Reading an antibody interface through its substitutions

The target is a DUF370 domain-containing protein from Bacillales.

Target sequence: MFIHLGGEKIIRSSELIAIFDLSMGKSSKISKQYIAEAMKNKQIEIIGEEENKSLVLTQSKVYYSPISSMTLKKRAHQLLTN

Starting antibody Fv, numbered sequentially along each chain: VH: QVQLQQSGPGLVKPSGTLSLTCAVSGASVLGNAEPSWVRQSPGRGLEWIGGISSDGTTYYSPSLKSRVTMSVDQPKNQFSLHLTSVTAADTAVYYCARINLPQVYWGQGTLVTVSS VL: DIQLTQSPSSLSVSVGDRVTITCRASQAIDSLLAWYQQKPGKAPKLLLYAASALLSGVPSRFSGSGSGTDFTLTISSLQPEDFATYYCQHYDDIYFFGGGTKVEIK

Every structure and effect described here comes from a computational prediction of the interface, not from measurement.

What happens when heavy-chain p.Gly31Glu + light-chain p.Leu54Gly alter CDR-H1 and CDR-L2 together?

Prediction: The mutant is a poorer predicted binder, so the starting design remains the parent, the best design so far. Heavy-chain Gly31 only grazes target Glu51, while light-chain Leu54 forms backbone-to-backbone hydrogen bonds with target Lys42 and Ile44. Glycine might loosen that pairing, but the mutant cannot be placed reliably, and either substitution could be responsible.

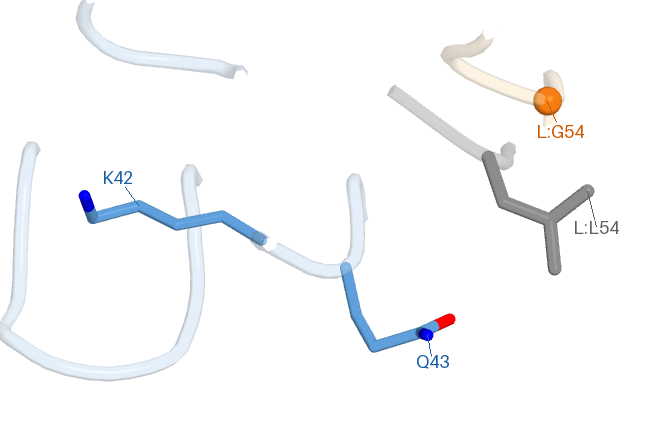
Light-chain p.Leu54Gly, with the old side chain in gray, the new residue in orange, and target Lys42 and Gln43 in blue. In every panel, a dashed line is a polar contact in that particular model; the description keeps to bonds found in a majority of the models.

How does light-chain p.Leu32His fare in CDR-L1?

Prediction: It is predicted to be damaging and is dropped. Leucine rests against target Lys32 and Gln33, whereas the mutant has no dependable binding geometry. A polar ring may suit the carbon stems of those side chains less well.

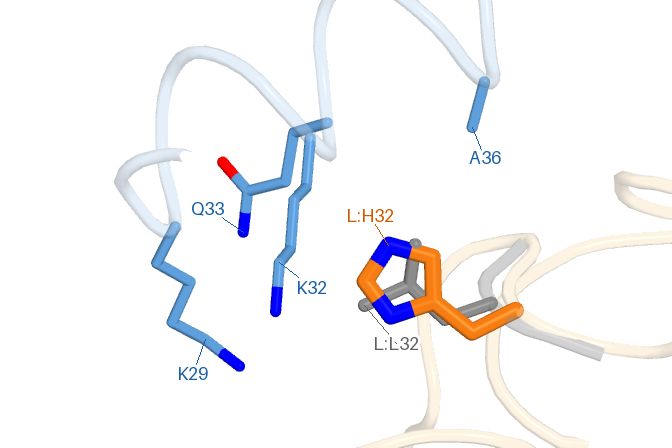
Light-chain p.Leu32His with target Lys29, Lys32, Gln33 and Ala36.

What does light-chain p.Ala50Ile do in CDR-L2?

Prediction: The mutant underperforms in silico, and alanine stays. Alanine sits against Ala36 in a target helix, where a branched side chain may not fit. With the mutant's placement uncertain, crowding is only an inference.

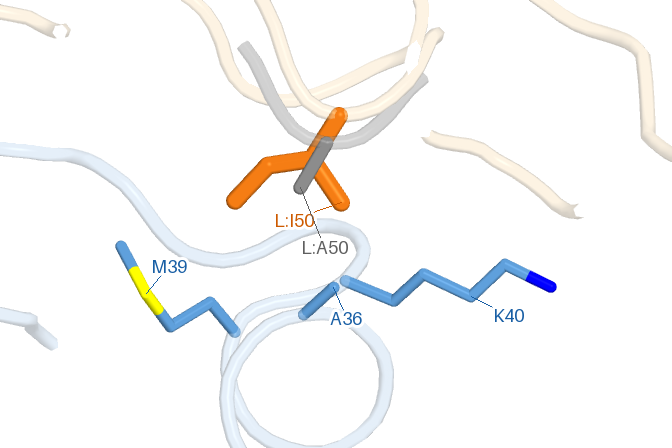
Light-chain p.Ala50Ile with target Ala36, Met39 and Lys40.

What follows from light-chain p.Asp30Gly in CDR-L1?

Prediction: The modelled interface improves, and this mutant becomes the parent. Aspartate packs against target Gln33 and hydrogen-bonds to it, while glycine hardly reaches it. Heavy-chain Tyr59 also loses its contact with target Lys26. These losses do not explain the gain, though glycine might let the loop settle more comfortably.

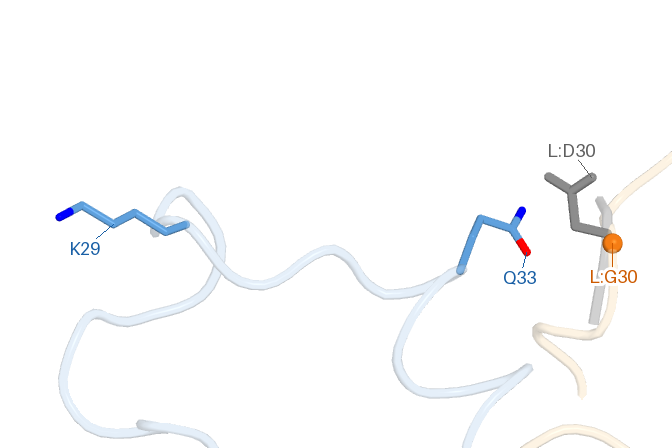
Light-chain p.Asp30Gly with target Lys29 and Gln33.

How do light-chain p.Ser31Tyr + p.Leu54Ile, in CDR-L1 and CDR-L2, affect the design?

Prediction: The pair is expected to enhance affinity, and both are carried forward. Where serine skims the target helix, tyrosine lays its broad side chain against Ala36 and Glu37, and its backbone hydrogen-bonds to Gln33. Isoleucine preserves leucine's backbone pairing. New hydrogen bonds also join light-chain Ile29 to target Gln33 and light-chain Tyr49 to target Tyr64. The contacts change mainly around the new tyrosine, but this mutant cannot apportion the credit.

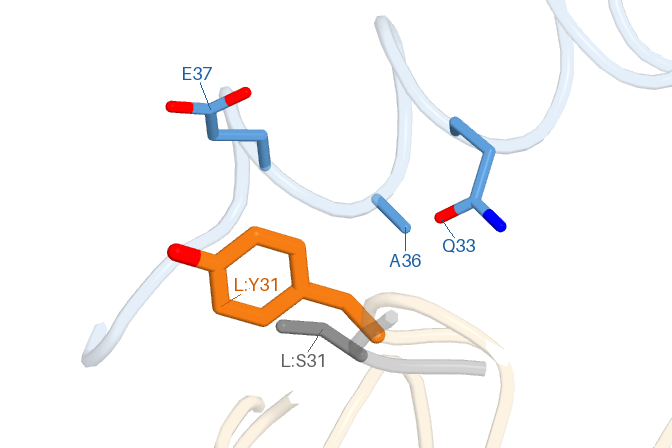
Light-chain p.Ser31Tyr with target Gln33, Ala36 and Glu37.

What is the effect of light-chain p.Asp92Ser in CDR-L3?

Prediction: The modelled interface deteriorates, so the parent stands. Aspartate forms salt bridges with target Lys29 and Lys32, which neutral serine merely brushes. The light-chain Tyr91 backbone gains a hydrogen bond to target Lys32, but heavy-chain bonds to target Lys26 and Glu51 disappear. Lost charge pairing is a likely cause.

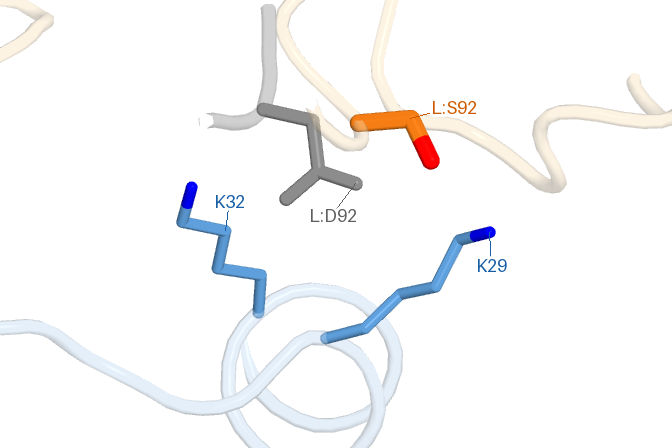
Light-chain p.Asp92Ser with target Lys29 and Lys32.

What comes of heavy-chain p.Leu101Pro in CDR-H3?

Prediction: This is a better predicted binder and the new parent. Leucine makes only glancing contact with target Tyr64, whereas proline's backbone hydrogen-bonds to target Asn52. Heavy-chain Tyr105 gains a bond to the target Glu49 backbone, and light-chain Ile54 and Leu55 settle against target Gln43 and Ile44, although heavy-chain Asn100 and Gln103 lose hydrogen bonds. Proline restricts backbone rotation and may hold the loop in a useful shape.

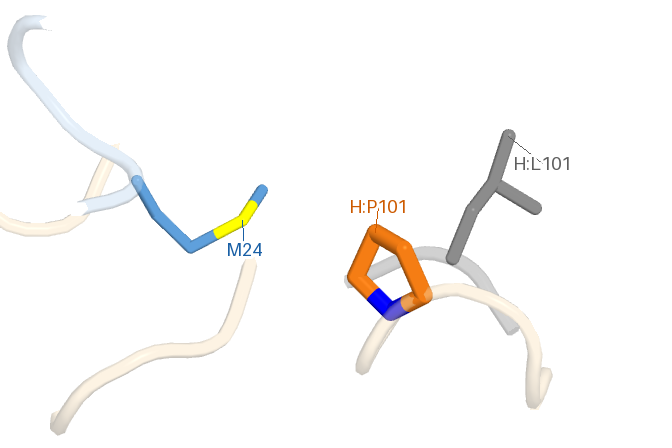
Heavy-chain p.Leu101Pro with target Met24.

How does the shorter amide of heavy-chain p.Gln103Asn fare in the same loop?

Prediction: It is predicted to be tolerated, with no gain, so glutamine stays. Both residues lie against target Ile46, suggesting that this contact does not need glutamine's extra length.

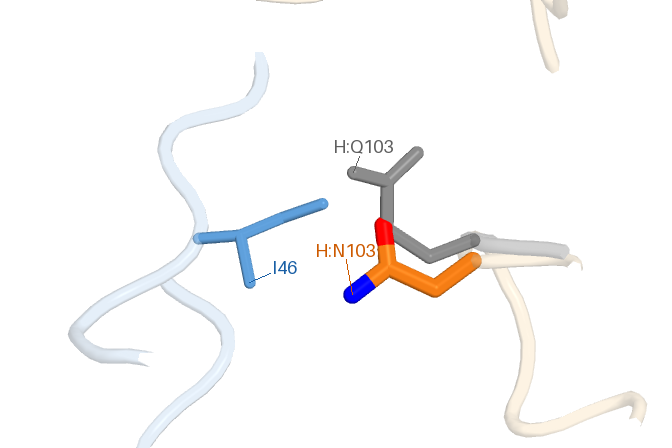
Heavy-chain p.Gln103Asn with target Ile46.

What about heavy-chain p.Ser54Thr in CDR-H2?

Prediction: It is expected to reduce affinity and is set aside. Serine lightly touches target Met24 and Gly25, while threonine keeps no consistent contact. Heavy-chain Pro102 and Gln103 gain contacts as heavy-chain Tyr105 loses its bond to target Glu49. This mixed exchange offers no clear explanation.

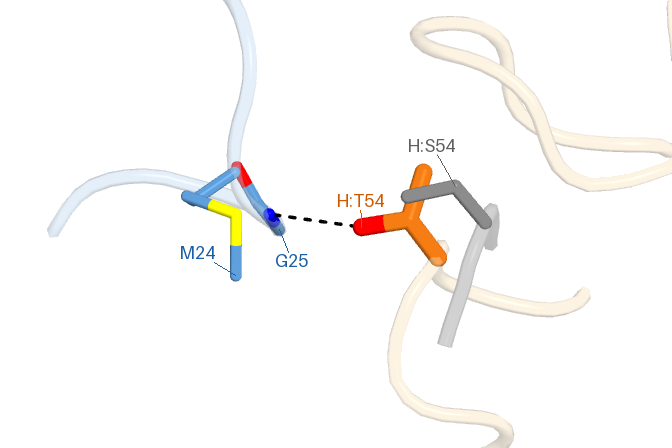
Heavy-chain p.Ser54Thr with target Met24 and Gly25.

How does the design respond to light-chain p.Asp92Thr?

Prediction: The mutant is a far poorer predicted binder and is discarded. Threonine packs against target Lys29 and bonds to target Lys32 through its backbone, but the salt bridges are gone. Despite some new light-chain contacts, others with target Met39, Ile46 and Glu49 are lost. As with serine, a hydroxyl seems unable to replace the negative charge.

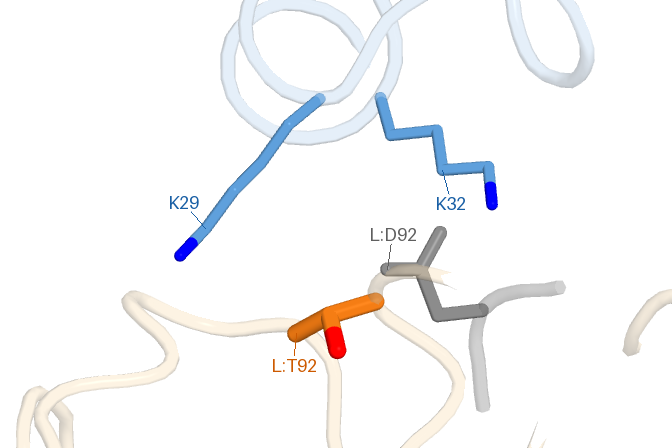
Light-chain p.Asp92Thr with target Lys29 and Lys32.

What do light-chain p.Tyr31Phe + p.Ile54Val change?

Prediction: The mutant matches the parent in silico and does not replace it. Phenylalanine reproduces tyrosine's contacts with target Gln33, Ala36 and Glu37, so the hydroxyl appears dispensable. Valine keeps the backbone pairing but gives up packing with target Gln43, and light-chain Asp93 gains a salt bridge to target Lys26.

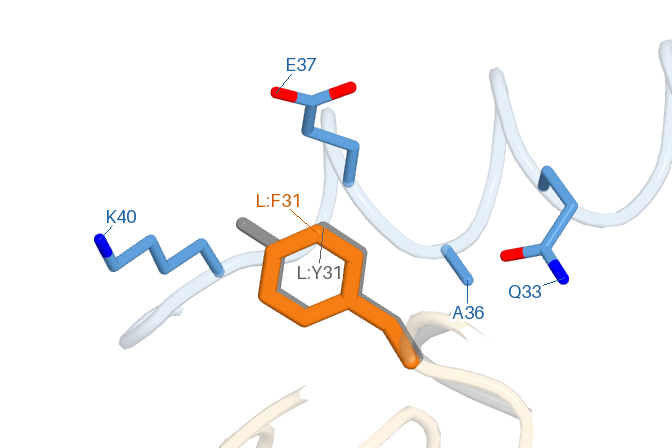
Light-chain p.Tyr31Phe with target Gln33, Ala36, Glu37 and Lys40.

What happens with light-chain p.Leu55Trp + p.Asp92Val, in CDR-L2 and CDR-L3?

Prediction: The modelled interface deteriorates sharply, and neither is kept. In the parent, the leucine nestles against target Ile44 and Ile46 and the aspartate pairs with the target lysines. No credible complex emerges for the mutant. Tryptophan's bulk, valine's lack of charge, or both could be the cause.

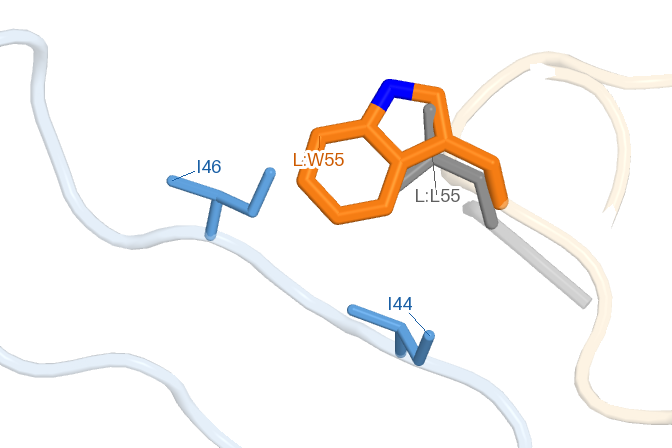
Light-chain p.Leu55Trp, overlaid on the parent's pose, with target Ile44 and Ile46.

How do light-chain p.Ile29Tyr + p.Leu32Asn fare together in CDR-L1?

Prediction: They are predicted to be severely damaging, leaving the parent in place. The isoleucine's backbone bonds to target Gln33, and the leucine packs against target Lys32 and Gln33. The mutant's contacts are too uncertain to read. Asparagine, like histidine earlier, puts a polar group at a packing site, but the bulky tyrosine may also contribute.

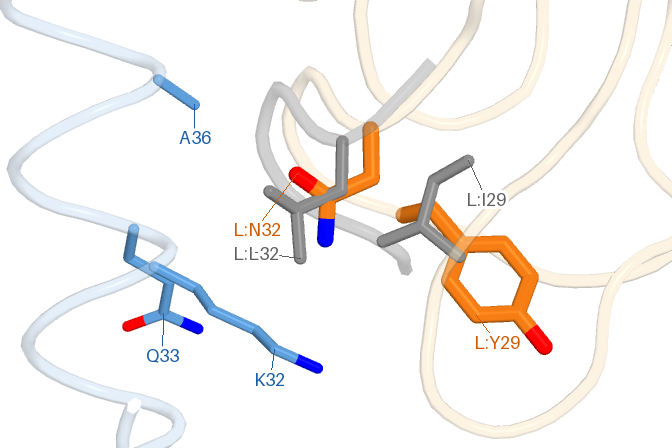
Light-chain p.Ile29Tyr + p.Leu32Asn with target Lys32, Gln33 and Ala36.

What results from heavy-chain p.Pro101Thr + light-chain p.Asp92Trp?

Prediction: The combination is expected to reduce affinity greatly and is not adopted. It replaces both the proline that bonds to target Asn52 and the aspartate that bridges target Lys29 and Lys32, and no trustworthy pose remains. A looser CDR-H3 and the missing charge are both plausible causes.

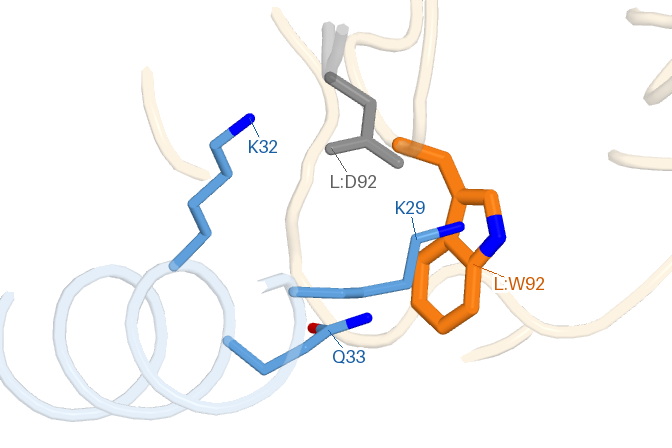
Light-chain p.Asp92Trp, overlaid on the parent's pose, with target Lys29, Lys32 and Gln33.

Where do light-chain p.Ile29Ser + p.Gly30Gln take the design?

Prediction: The mutant underperforms in silico, so the parent is retained. Glutamine packs against target Gln33 more than glycine does, and light-chain Tyr31 reaches target Lys40. However, light-chain positions 29 and 31 lose their backbone hydrogen bonds to Gln33, and heavy-chain Tyr105 releases target Glu49. Either substitution may have shifted CDR-L1.

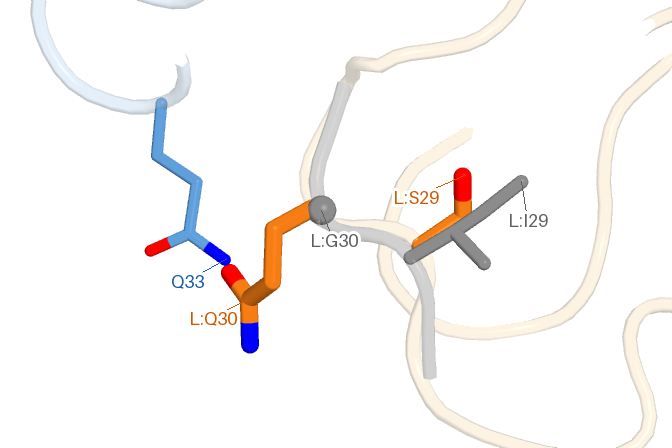
Light-chain p.Ile29Ser + p.Gly30Gln with target Gln33.

What does restoring a starting residue through light-chain p.Ile54Leu do?

Prediction: Expected affinity is essentially unchanged, and isoleucine stays. Packing with target Gln43 is lost, but the backbone bonds to target Lys42 and Ile44 persist. This suggests that light-chain p.Ser31Tyr supplied most of the earlier joint gain.

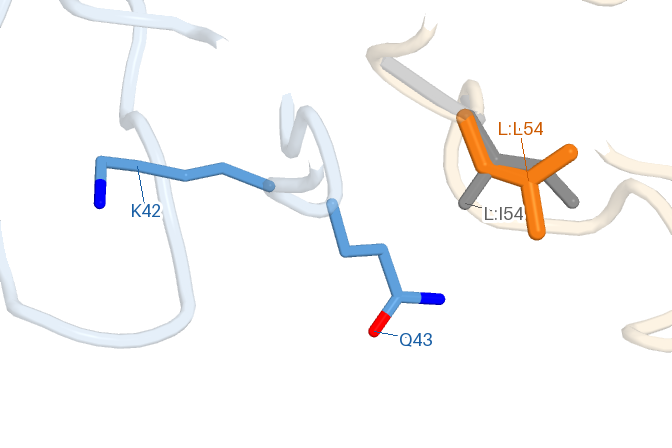
Light-chain p.Ile54Leu with target Lys42 and Gln43.

How do light-chain p.Leu55Ile + p.Asp92Tyr compare with the parent?

Prediction: They make a much poorer predicted binder and are dropped. The mutant cannot be positioned with confidence, so whether isoleucine keeps leucine's packing with target Ile44 and Ile46 is unknown. Tyrosine cannot form aspartate's salt bridges, which fits the other replacements there, though isoleucine's different branching may also matter.

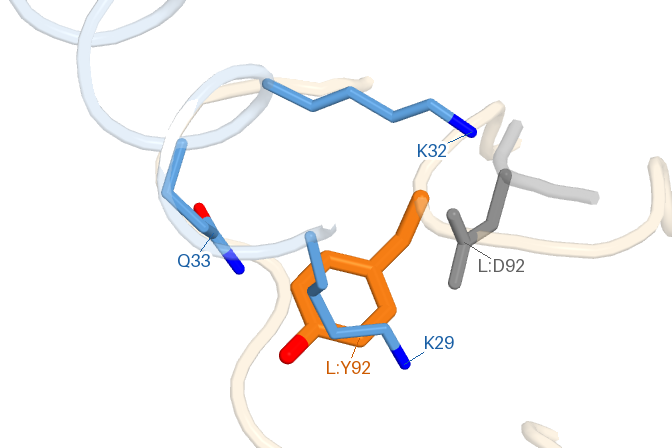
Light-chain p.Asp92Tyr, overlaid on the parent's pose, with target Lys29, Lys32 and Gln33.

What is the effect of heavy-chain p.Asp55Gln in CDR-H2?

Prediction: It is predicted to be tolerated without advantage, and the parent stands. Glutamine rests on target Gly25, which aspartate scarcely contacts, while heavy-chain Tyr105 loses its bond to target Glu49. This aspartate has no salt bridge to the target, which may be why its charge is expendable.

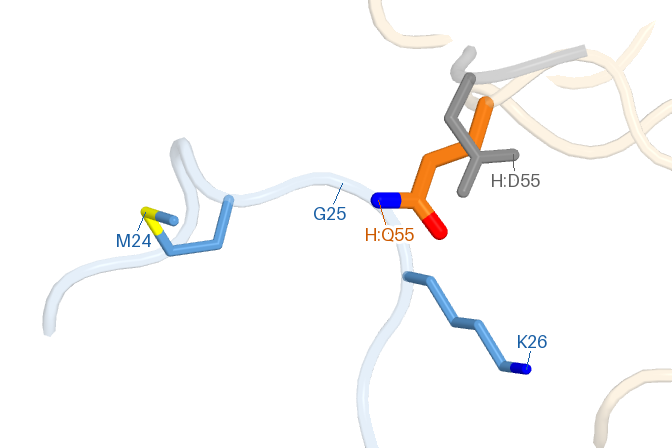
Heavy-chain p.Asp55Gln with target Met24, Gly25 and Lys26.

The best design overall carries heavy-chain p.Leu101Pro with light-chain p.Asp30Gly + p.Ser31Tyr + p.Leu54Ile. It far outperforms the starting design in silico, and its interface is predicted with moderate confidence.

Its sequence: VH: QVQLQQSGPGLVKPSGTLSLTCAVSGASVLGNAEPSWVRQSPGRGLEWIGGISSDGTTYYSPSLKSRVTMSVDQPKNQFSLHLTSVTAADTAVYYCARINPPQVYWGQGTLVTVSS VL: DIQLTQSPSSLSVSVGDRVTITCRASQAIGYLLAWYQQKPGKAPKLLLYAASAILSGVPSRFSGSGSGTDFTLTISSLQPEDFATYYCQHYDDIYFFGGGTKVEIK

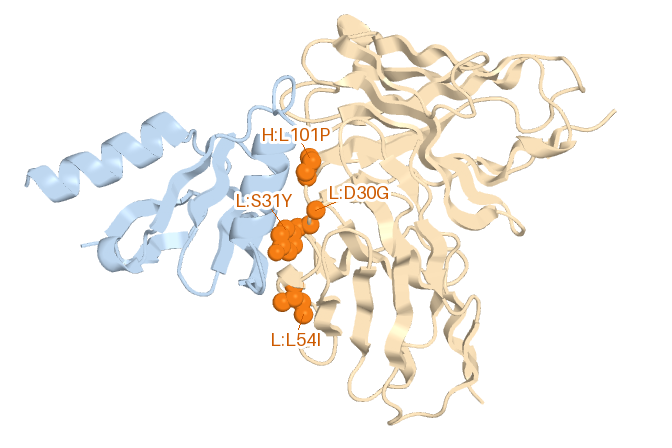
The whole final complex, with the target in pale blue, the binder in pale orange, and side chains that differ from the start as orange spheres.

Along the target helix, the predictions favor charge pairing beside close packing. Light-chain position 92 wants aspartate facing target Lys29 and Lys32, since every mutant with a neutral residue there is a poorer predicted binder. An aromatic ring, tyrosine or phenylalanine, suits light-chain position 31 over target Ala36 and Glu37. Nearby, the light chain does best with glycine at 30, leucine at 32 and a small alanine at 50, with the backbones of Ile29 and Tyr31 bonded to target Gln33.

Along the target strand, the predictions favor backbone pairing from light-chain positions 54 and 56. Leucine, isoleucine or valine serves at 54, while light-chain Leu55 covers target Ile44 and Ile46. In the heavy chain, proline is preferred at 101 beside target Asn52, with Pro102 against target Ile46 and Tyr64 and either glutamine or asparagine at 103.

The changes to avoid, on this computed evidence, are loss of the charge at light-chain 92, a polar residue at light-chain 32, and added branching at light-chain 50 or heavy-chain 54. Glycine at light-chain 54 and replacements at light-chain 29 or 55 also deserve caution, though they appear only alongside other substitutions.